Design review of a nanobody against methionine–tRNA ligase

The nanobody covers a patch of methionine–tRNA ligase where loops carrying both acidic and basic side chains lie beside largely hydrophobic stretches of strand. All structures and binding outcomes here are computed, and none has been checked by experiment.

Target sequence: MISIDEFGKVELRVATITAAEAHPNADRLVVLSVDLGDEQRQLVAGIRAHYTMEELVGRQIVVVANLQPAKLRGVESQGMLLAATDASSGGVIVLSPEKQVAPGSKVS

Starting nanobody, numbered sequentially and not by an antibody scheme: QVQLQESGGGLVQAGGSLRLSCAASGSIFRTYDMGWYRQAPGKEREFVAAISTDGSTYYRDSVKGRFTISRDNAKNTVYLQMNSLKPEDTAVYYCAAEYEELPPGEGYWGQGTQVTVSS

Co-folded model of the target and the binder:
Amino acid sequence: MISIDEFGKVELRVATITAAEAHPNADRLVVLSVDLGDEQRQLVAGIRAHYTMEELVGRQIVVVANLQPAKLRGVESQGMLLAATDASSGGVIVLSPEKQVAPGSKVS
Amino acid sequence: QVQLQESGGGLVQAGGSLRLSCAASGSIFRTYDMGWYRQAPGKEREFVAAISTDGSTYYRDSVKGRFTISRDNAKNTVYLQMNSLKPEDTAVYYCAAEYEELPPGEGYWGQGTQVTVSS
Repeated sequence: MISIDEFGKVELRVATITAAEAHPNADRLVVLSVDLGDEQRQLVAGIRAHYTMEELVGRQIVVVANLQPAKLRGVESQGMLLAATDASSGGVIVLSPEKQVAPGSKVS
Repeated sequence: QVQLQESGGGLVQAGGSLRLSCAASGSIFRTYDMGWYRQAPGKEREFVAAISTDGSTYYRDSVKGRFTISRDNAKNTVYLQMNSLKPEDTAVYYCAAEYEELPPGEGYWGQGTQVTVSS
């Protein structure tokens, strides 16, 4: 179990995907440009088998914004999107706010 | 239990060739993409090449045309053929098994094999 203070260390924000491209070095990774309102970022996510590049652009997602950057097959990722893996189908569904919000809005 | 074991490293003159091998346990070989990474002293480990379970191949730009990754599914073995070697290719080379989905990068690593290219 974790405390509310421990959970509070995770910075969750809504981002809008502004561009999506196939990762140059992988089959199932996408490279996303995302708008966090006060900054732009690049994310790498393993959702290519579940989404087209077209349907990703413009979509809002929930991002862990204070994760240390990492390189994934040579491409930098500056955070991590949240998704659910459906226990019944194995499908991966990104988490989004039910209604549109300003990019960079806090999630709690 | 899955283990990855690299072999085939050594000392070679610039312009020469080496072939690295990576033997893997059978269950990992069917499930994961296989790849090669390298780490030179004082530098971060870097991506070199990958081969997907369907046979698609990927390379870092600096090795394209010189290195070839292949897999032999019957032997649970991945190879890296390295031609036209340069001193900057000197590094410890690691075999890896990787998962691309969320979260990507959860994988298994070998112990590494040294490649040294002398000028």

At the start, the binder's Asp33, Glu98 and Glu100 form salt bridges with target Arg73, and its Phe47 and Ala50 rest against that same arginine. CDR2 meets the target loop around Asp27, while CDR3 reaches from target Arg28 and Leu29 across to Gly46 and Val92. This is the first working design, and a mutant replaces it only by ranking higher. Substitutions always refer to the binder.

The first mutant combines Ser52→Leu in CDR2 with Glu98→Trp and Glu101→Tyr in CDR3. One would expect it to bind far more weakly than the working design. It cannot be placed reliably, so its contacts are unknown. The old side chains made polar contacts with target Asp27, Arg73, Arg28 and His50, and trading them all for bulky, uncharged groups is plausibly too much.

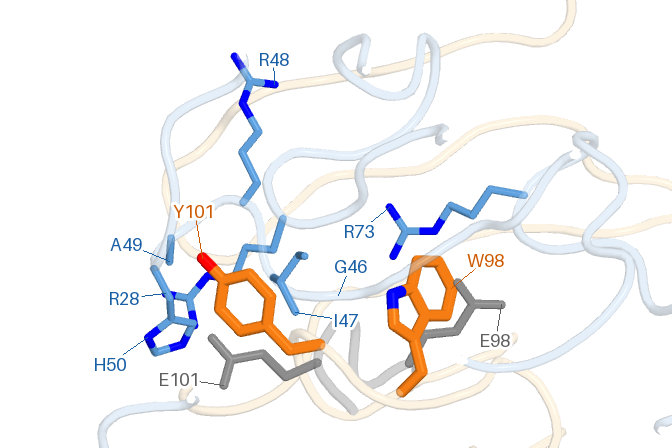
Glu101→Tyr and Glu98→Trp are laid onto the earlier pose near target Arg28, His50 and Arg73, with old side chains gray, new ones orange and target residues blue. Only one of the repeated predictions is pictured each time, with dashes for its possible hydrogen bonds; the text counts only contacts that most of the models share.

For Ala50→Gln and Ser52→His in CDR2 together with Glu101→Tyr, the bottom line is about the same predicted binding. Gln50 hydrogen-bonds to target Arg73 and His52 to target Asp27, while Tyr101 leaves target Arg28 and His50 for Ala45 and Gly46. The binder shifts, its Asp54 pairing with target Arg28 as its Asp33 loses the salt bridge to Arg73. Gains and losses appear to cancel.

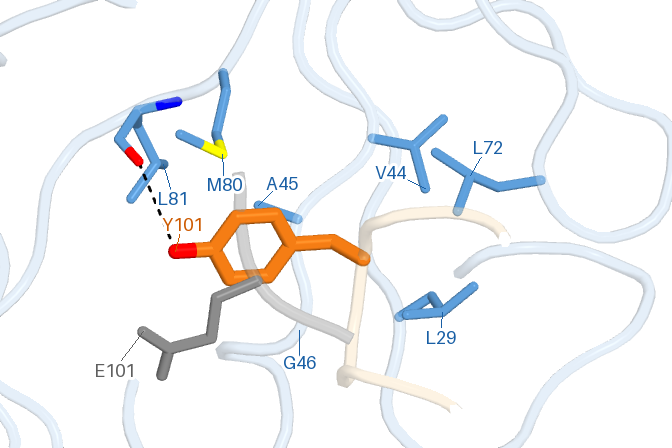
Glu101→Tyr is shown near target Ala45 and Gly46, with the old binder laid onto the new pose.

Ser56→Arg and Tyr58→Phe, both in CDR2, make the nanobody a better binder in the prediction. Ser56 only grazed target Asp27, whereas arginine reaches it and forms a salt bridge. Phe58 gives up tyrosine's hydrogen bond to Asp27 but keeps a ring against target Asn25, Ala26 and Asp27. Binder Ser52 also loses its bond to Asp27. The new charge pair may outweigh these losses, though neither substitution is isolated. Both enter the working design.

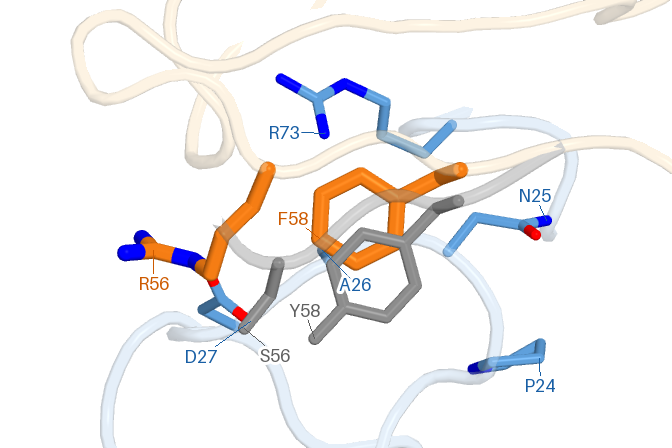
Tyr58→Phe and Ser56→Arg are shown beside target Asn25, Ala26 and Asp27.

If you make Arg56→Tyr and Glu101→Gln, predicted binding drops sharply, and no trustworthy pose emerges. The old residues formed salt bridges with target Asp27 and Arg28, respectively. Neutral replacements cannot do so, which suggests that charge pairing helps locate the binder on this loop.

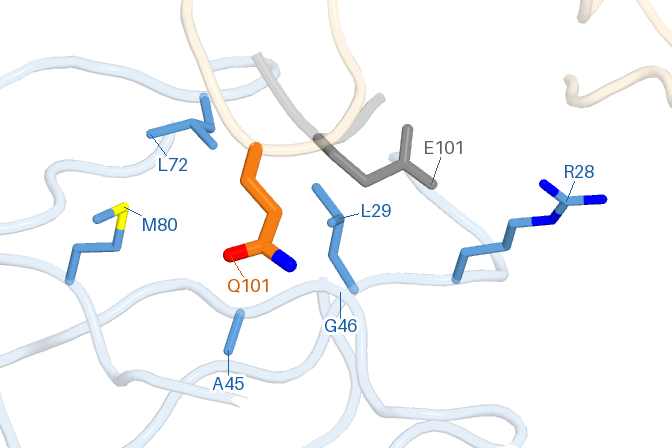
Glu101→Gln is shown with target Arg28, Leu29, Ala45 and Gly46.

After Gly105→Phe and Gly107→Gln in CDR3, the binder is predicted to hold the target more tightly than the working design does. Neither glycine made a lasting contact. Phe105 now lies against target Leu29 and Leu72, a natural setting for an aromatic ring, while Gln107 stays off the target. Binder Ser52 also regains its hydrogen bond to Asp27. The ring looks the likelier contributor, but the substitutions are tested together and both are carried forward.

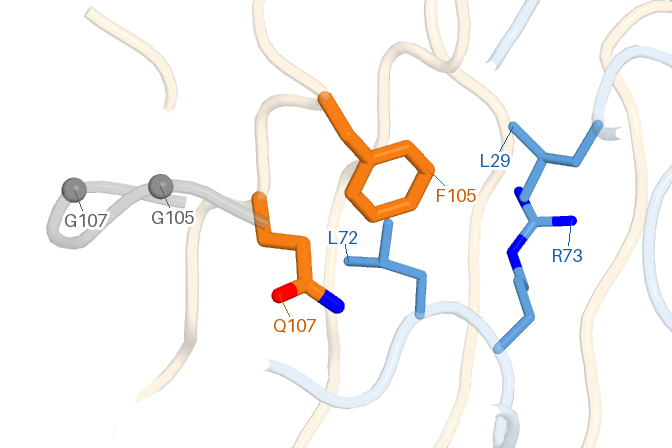
Gly105→Phe and Gly107→Gln are shown with target Leu29, Leu72 and Arg73, with the old binder laid onto the new pose.

With Phe58→Leu alone, one would expect much weaker binding. The phenylalanine covered target Asn25 through Asp27, and the mutant has no dependable pose. Since leucine is also hydrophobic, the broad, flat shape of the ring is probably what this loop needs.

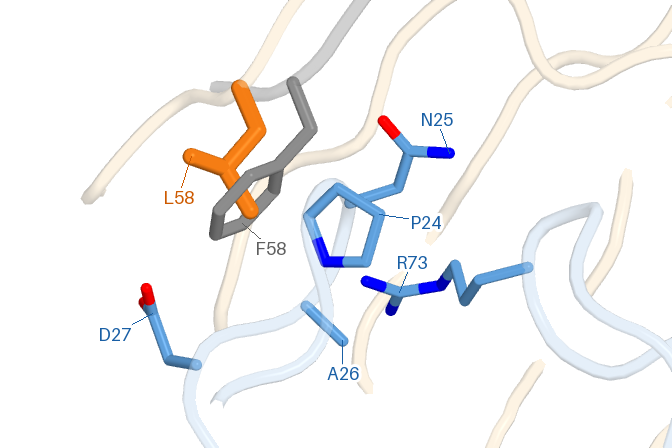
Phe58→Leu is shown beside the target loop from Pro24 to Asp27.

Glu100→Leu with Phe105→Asp, both in CDR3, comes out with predicted binding essentially unaffected. Leu100 exchanges hydrogen bonds to the backbone of target Arg28 and Leu29, and a salt bridge to Arg73, for nonpolar contact with Leu29 and Arg73. Asp105 only brushes target Leu72. A gain at one position might offset a loss at the other, but the contacts do not settle this. The working design stands.

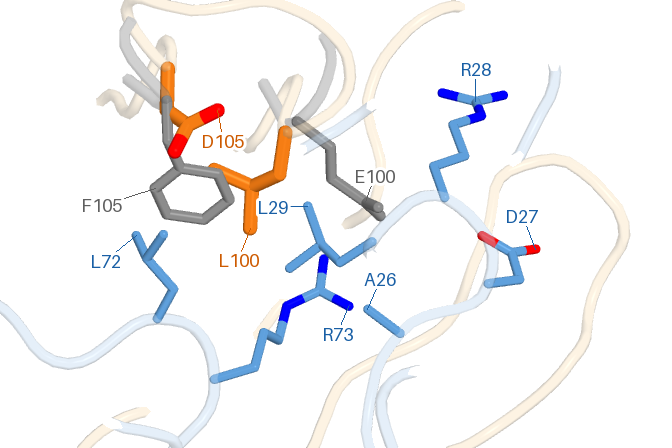
Glu100→Leu and Phe105→Asp are shown with target Arg28, Leu29, Leu72 and Arg73.

Asp33→Tyr in CDR1, with Glu98→Asp and Pro103→Thr in CDR3, makes the modelled binding far worse. Tyr33 hydrogen-bonds to target Asp27 and still touches Arg73, but cannot pair with its charge. The shorter Asp98 keeps its own salt bridge to Arg73, while Thr103 loses proline's contact with target Met80. The cost could be spread over both regions.

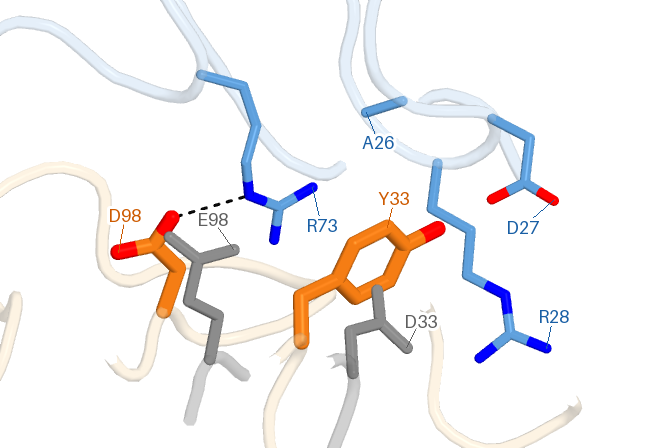
Asp33→Tyr and Glu98→Asp are shown with target Asp27, Arg28 and Arg73.

If Asp33→Tyr is made by itself, computed binding goes down. Again a hydrogen bond to target Asp27 replaces the salt bridge to Arg73, and binder Ser52 and Glu100 lose hydrogen bonds to the target loop. A small acid seems to fit here better than a large ring. The decline is milder than in the triple mutant, implying that one or both of the other substitutions added harm.

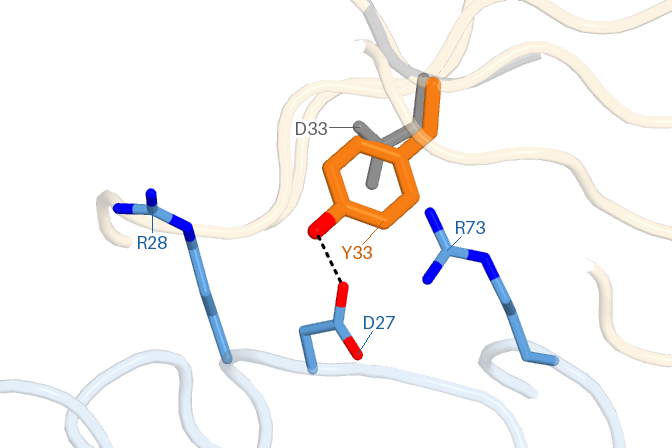
Asp33→Tyr is shown with target Asp27, Arg28 and Arg73.

After Leu102→Arg in CDR3, the binder's predicted hold is tighter. Leucine sat against target Ala45, Gly46, Ile47 and Leu81. Arginine instead lies along target Val92, and its backbone hydrogen-bonds to that of Gly46, while neighbouring binder Pro103 picks up target Ile47. No new salt bridge appears, so the benefit may come from how the loop sits more than from charge. Arg102 joins the working design.

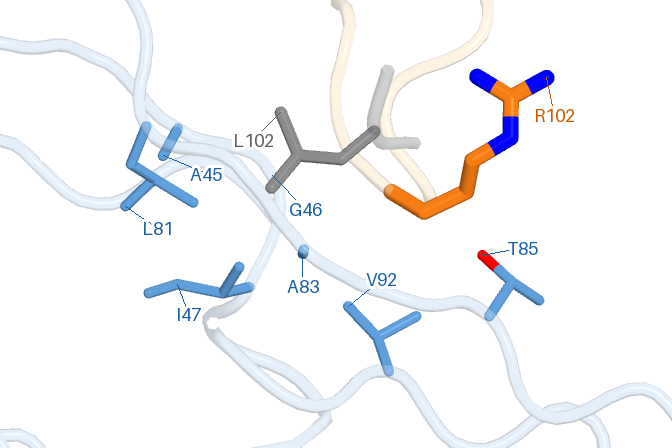
Leu102→Arg is shown among target Gly46, Ile47, Leu81 and Val92.

The reversions Arg56→Ser and Phe105→Gly would together be expected to weaken binding greatly. They remove the salt bridge to target Asp27 and the ring's contact with target Leu29 and Leu72. The binder moves, and its Arg102 loses the backbone bond to Gly46. New hydrogen bonds to the backbone of target Lys71 and Arg73 apparently do not compensate.

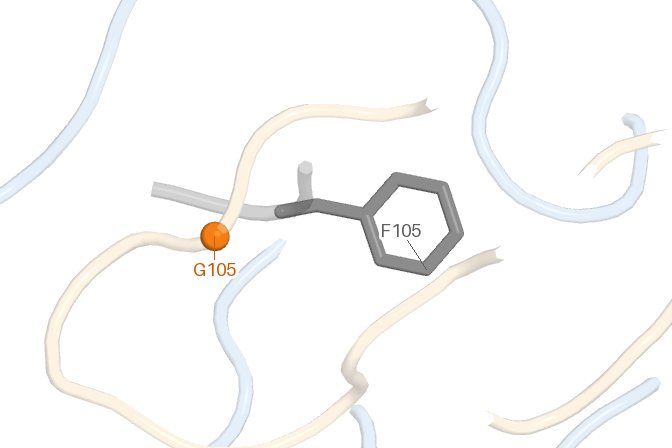
Phe105→Gly is shown with the old binder laid onto the new pose and no target residue near enough to draw.

The verdict on Ser52→Asn with Glu100→Leu is poorer predicted binding. Asn52 hydrogen-bonds to target Arg73 as well as Asp27, and Leu100 again trades polar contacts for packing against target Leu29 and Arg73. Binder Asp33 packs less closely with Arg73. The lost glutamate contacts may matter, but Leu100 was tolerated in an earlier pairing, so the cause is unclear.

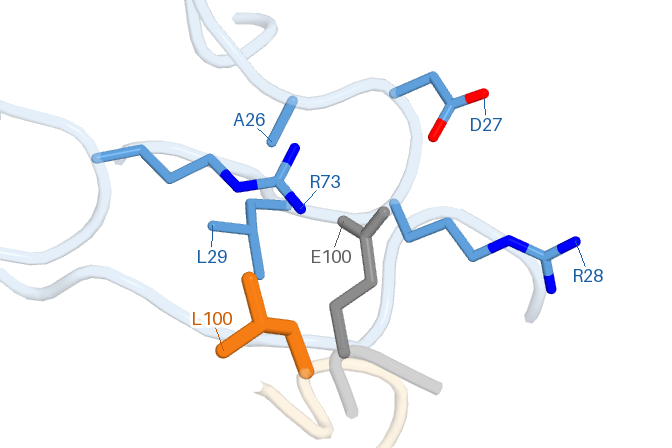
Glu100→Leu is shown with target Asp27, Arg28, Leu29 and Arg73.

Thr31→Ser in CDR1, with Arg102→Leu and Phe105→Thr, gives a much worse predicted binder. Position 31 makes no stable contact either way. Leu102 returns to target Gly46, Ile47 and Leu81 without the backbone hydrogen bond, and Thr105 does not engage target Leu29 or Leu72. These CDR3 losses are the likeliest explanation.

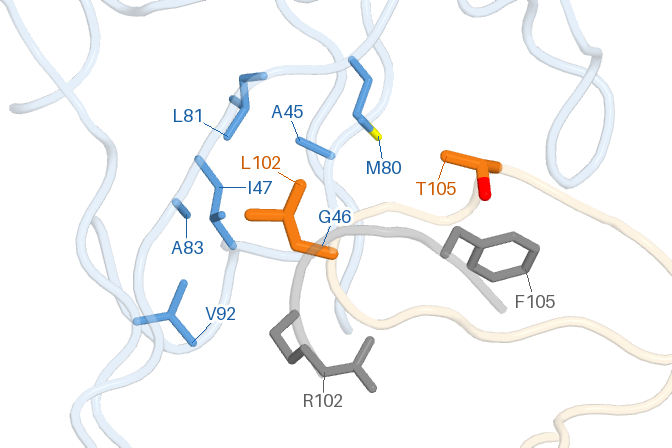
Arg102→Leu and Phe105→Thr are shown with target Gly46, Ile47, Leu81 and Val92.

If you combine Glu100→Leu, Arg102→Gly and Pro103→Asn, predicted binding goes up. Leu100 rests against target Leu29 and Arg73, and removes an acid from beside target Asp27. Gly102 keeps the backbone bond to Gly46 without any side chain. Asn103 exchanges proline's packing on target Ile47, Leu81 and Ala83 for contact with Met80 and a hydrogen bond to the Leu81 backbone.

Nearby, binder Glu101 bonds to target His50 and Phe105 extends onto target Ala45 and Gly46, although binder Ser52 and Arg56 lose their polar links to Asp27. A more flexible CDR3 may settle better on this surface. All three substitutions are carried forward, and the credit belongs to the set.

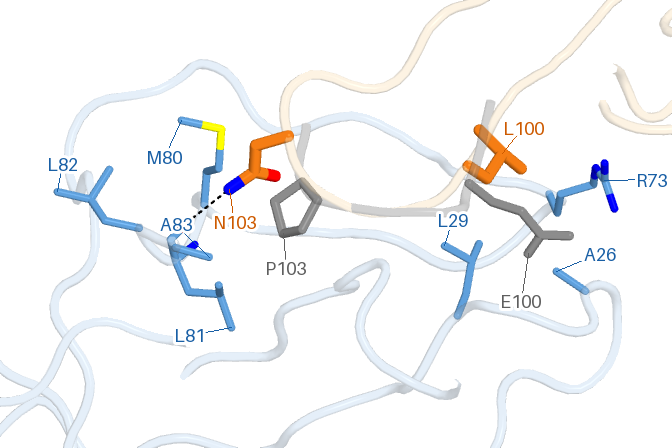
Glu100→Leu and Pro103→Asn are shown with target Leu29, Arg73, Met80 and Leu81.

After Ser52→Asp in CDR2 and Glu106→Tyr in CDR3, the modelled grip is far looser than the working design's. Ser52 was only just in reach of target Asp27. Asp52 gains a salt bridge with target Arg73 but puts a negative charge beside Asp27, while position 106 has no lasting contact before or after. Repulsion is a plausible cause, even though binder Arg56 pairs with Asp27 again.

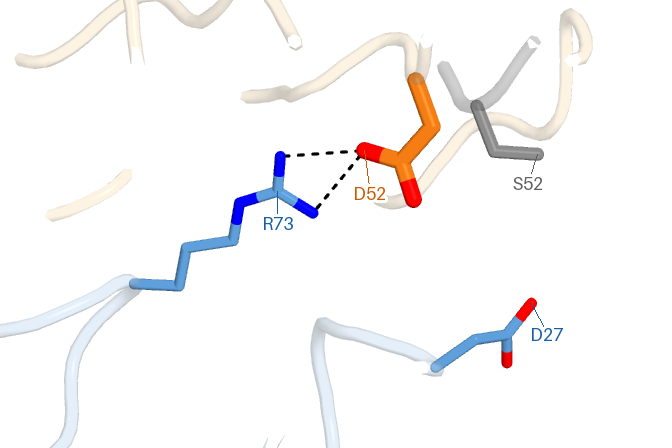
Ser52→Asp is shown with target Asp27 and Arg73.

One would expect the Phe58→Lys and Glu101→Trp mutant to bind much more weakly. Lys58 forms a salt bridge with target Asp27 and still touches Asn25, but covers less of the loop than the ring did. Trp101 leans on target Arg28 without the salt bridge or the hydrogen bond to target His50. Either loss could contribute.

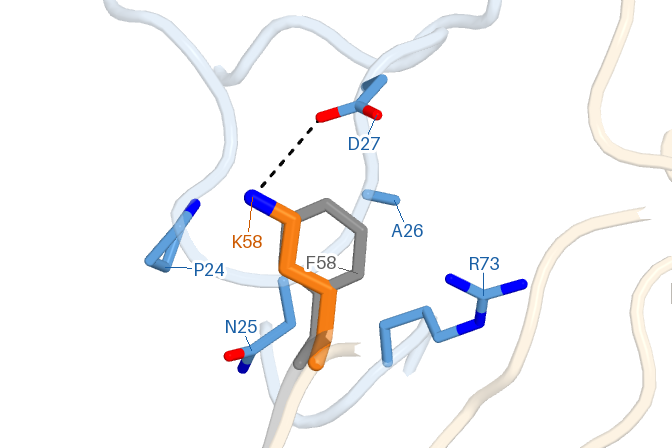
Phe58→Lys is shown beside target Asn25, Ala26 and Asp27.

For Ser52→Gly, Glu101→His and Gly102→Ile, the upshot is far poorer predicted binding. Gly52 gives up only a marginal contact with target Asp27. His101 stays against target Arg28 but loses the charge pair and the bond to His50. Ile102 loses the backbone bond to target Gly46, perhaps because its branching restricts the loop, and adds only glancing contacts.

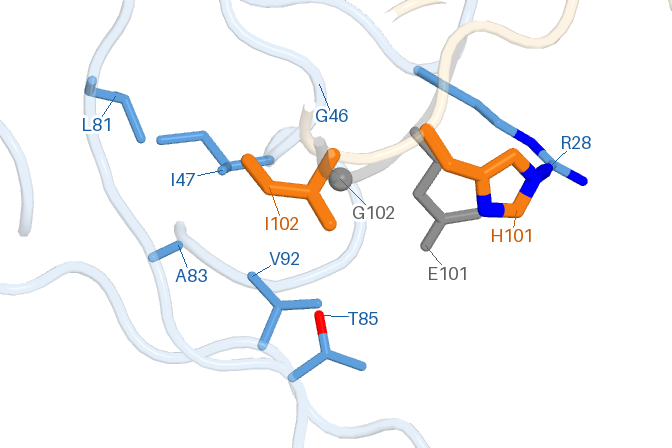
Glu101→His and Gly102→Ile are shown with target Arg28, Gly46, Thr85 and Val92.

Glu106→Tyr alone makes no appreciable difference to predicted binding and is not kept. Neither side chain engages the target steadily. This points to Ser52→Asp as the main source of the large decline when the two were combined.

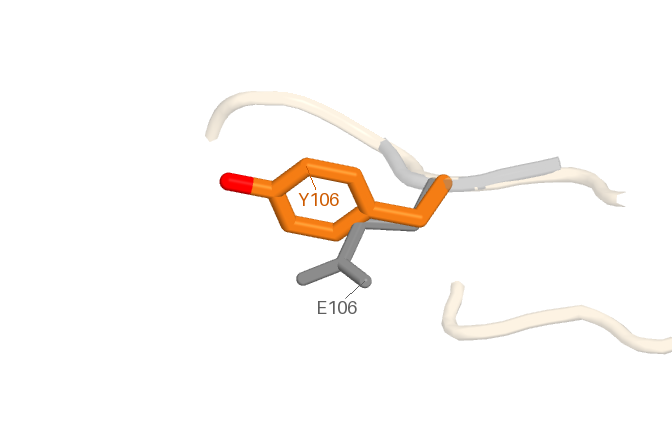
Glu106→Tyr is shown with no target residue near enough to draw.

The best design overall carries Ser56→Arg, Tyr58→Phe, Glu100→Leu, Leu102→Gly, Pro103→Asn, Gly105→Phe and Gly107→Gln. It is predicted to bind far better than the start, and its interface is modelled with confidence.

Final sequence: QVQLQESGGGLVQAGGSLRLSCAASGSIFRTYDMGWYRQAPGKEREFVAAISTDGRTFYRDSVKGRFTISRDNAKNTVYLQMNSLKPEDTAVYYCAAEYLEGNPFEQYWGQGTQVTVSS

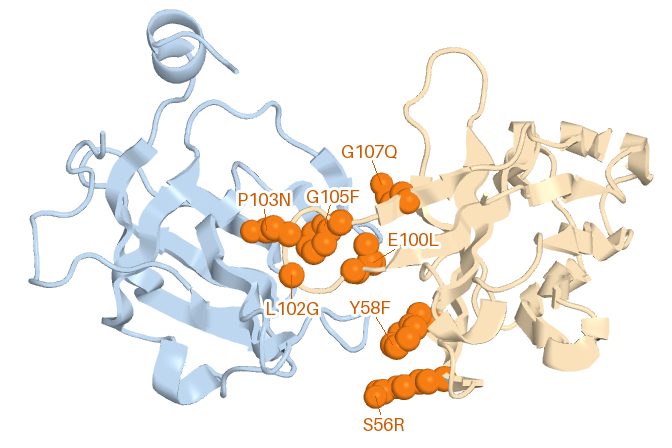
The whole final complex is shown with the target pale blue, the binder pale orange and side chains that differ from the start as orange spheres.

On the charged side of this target, the predictions favor acids at binder positions 33 and 98 to pair with target Arg73, with binder Phe47 and Ala50 packed alongside. They favor an aromatic ring at 58 over target Asn25 to Asp27, and glutamate at 101 facing target Arg28 and His50. Glu101 is only ever replaced alongside other substitutions, and its loss is tolerated only in a shifted pose where another acid meets Arg28. Arg56 arrives in a favorable pair, but its salt bridge is absent from the final interface, so its role is less certain.

Toward the strands, the predictions favor a CDR3 that mixes hydrophobic packing with hydrogen bonds to the target backbone. Position 102 should allow the bond to target Gly46, as glycine and arginine do. Asn103 reaches target Met80 and Leu81, and Leu100 covers target Leu29 and Arg73, though their benefit is seen only together with Gly102. Phenylalanine is preferred at 105, over target Leu29, Ala45, Gly46 and Leu72, although one mutant with aspartate there breaks even.

The predictions argue against tyrosine at 33, an acid at 52, losing the ring at 58, and stripping several charge pairs at once. An added salt bridge or hydrogen bond is no assurance of a predicted gain, so each should be weighed against the contacts it displaces.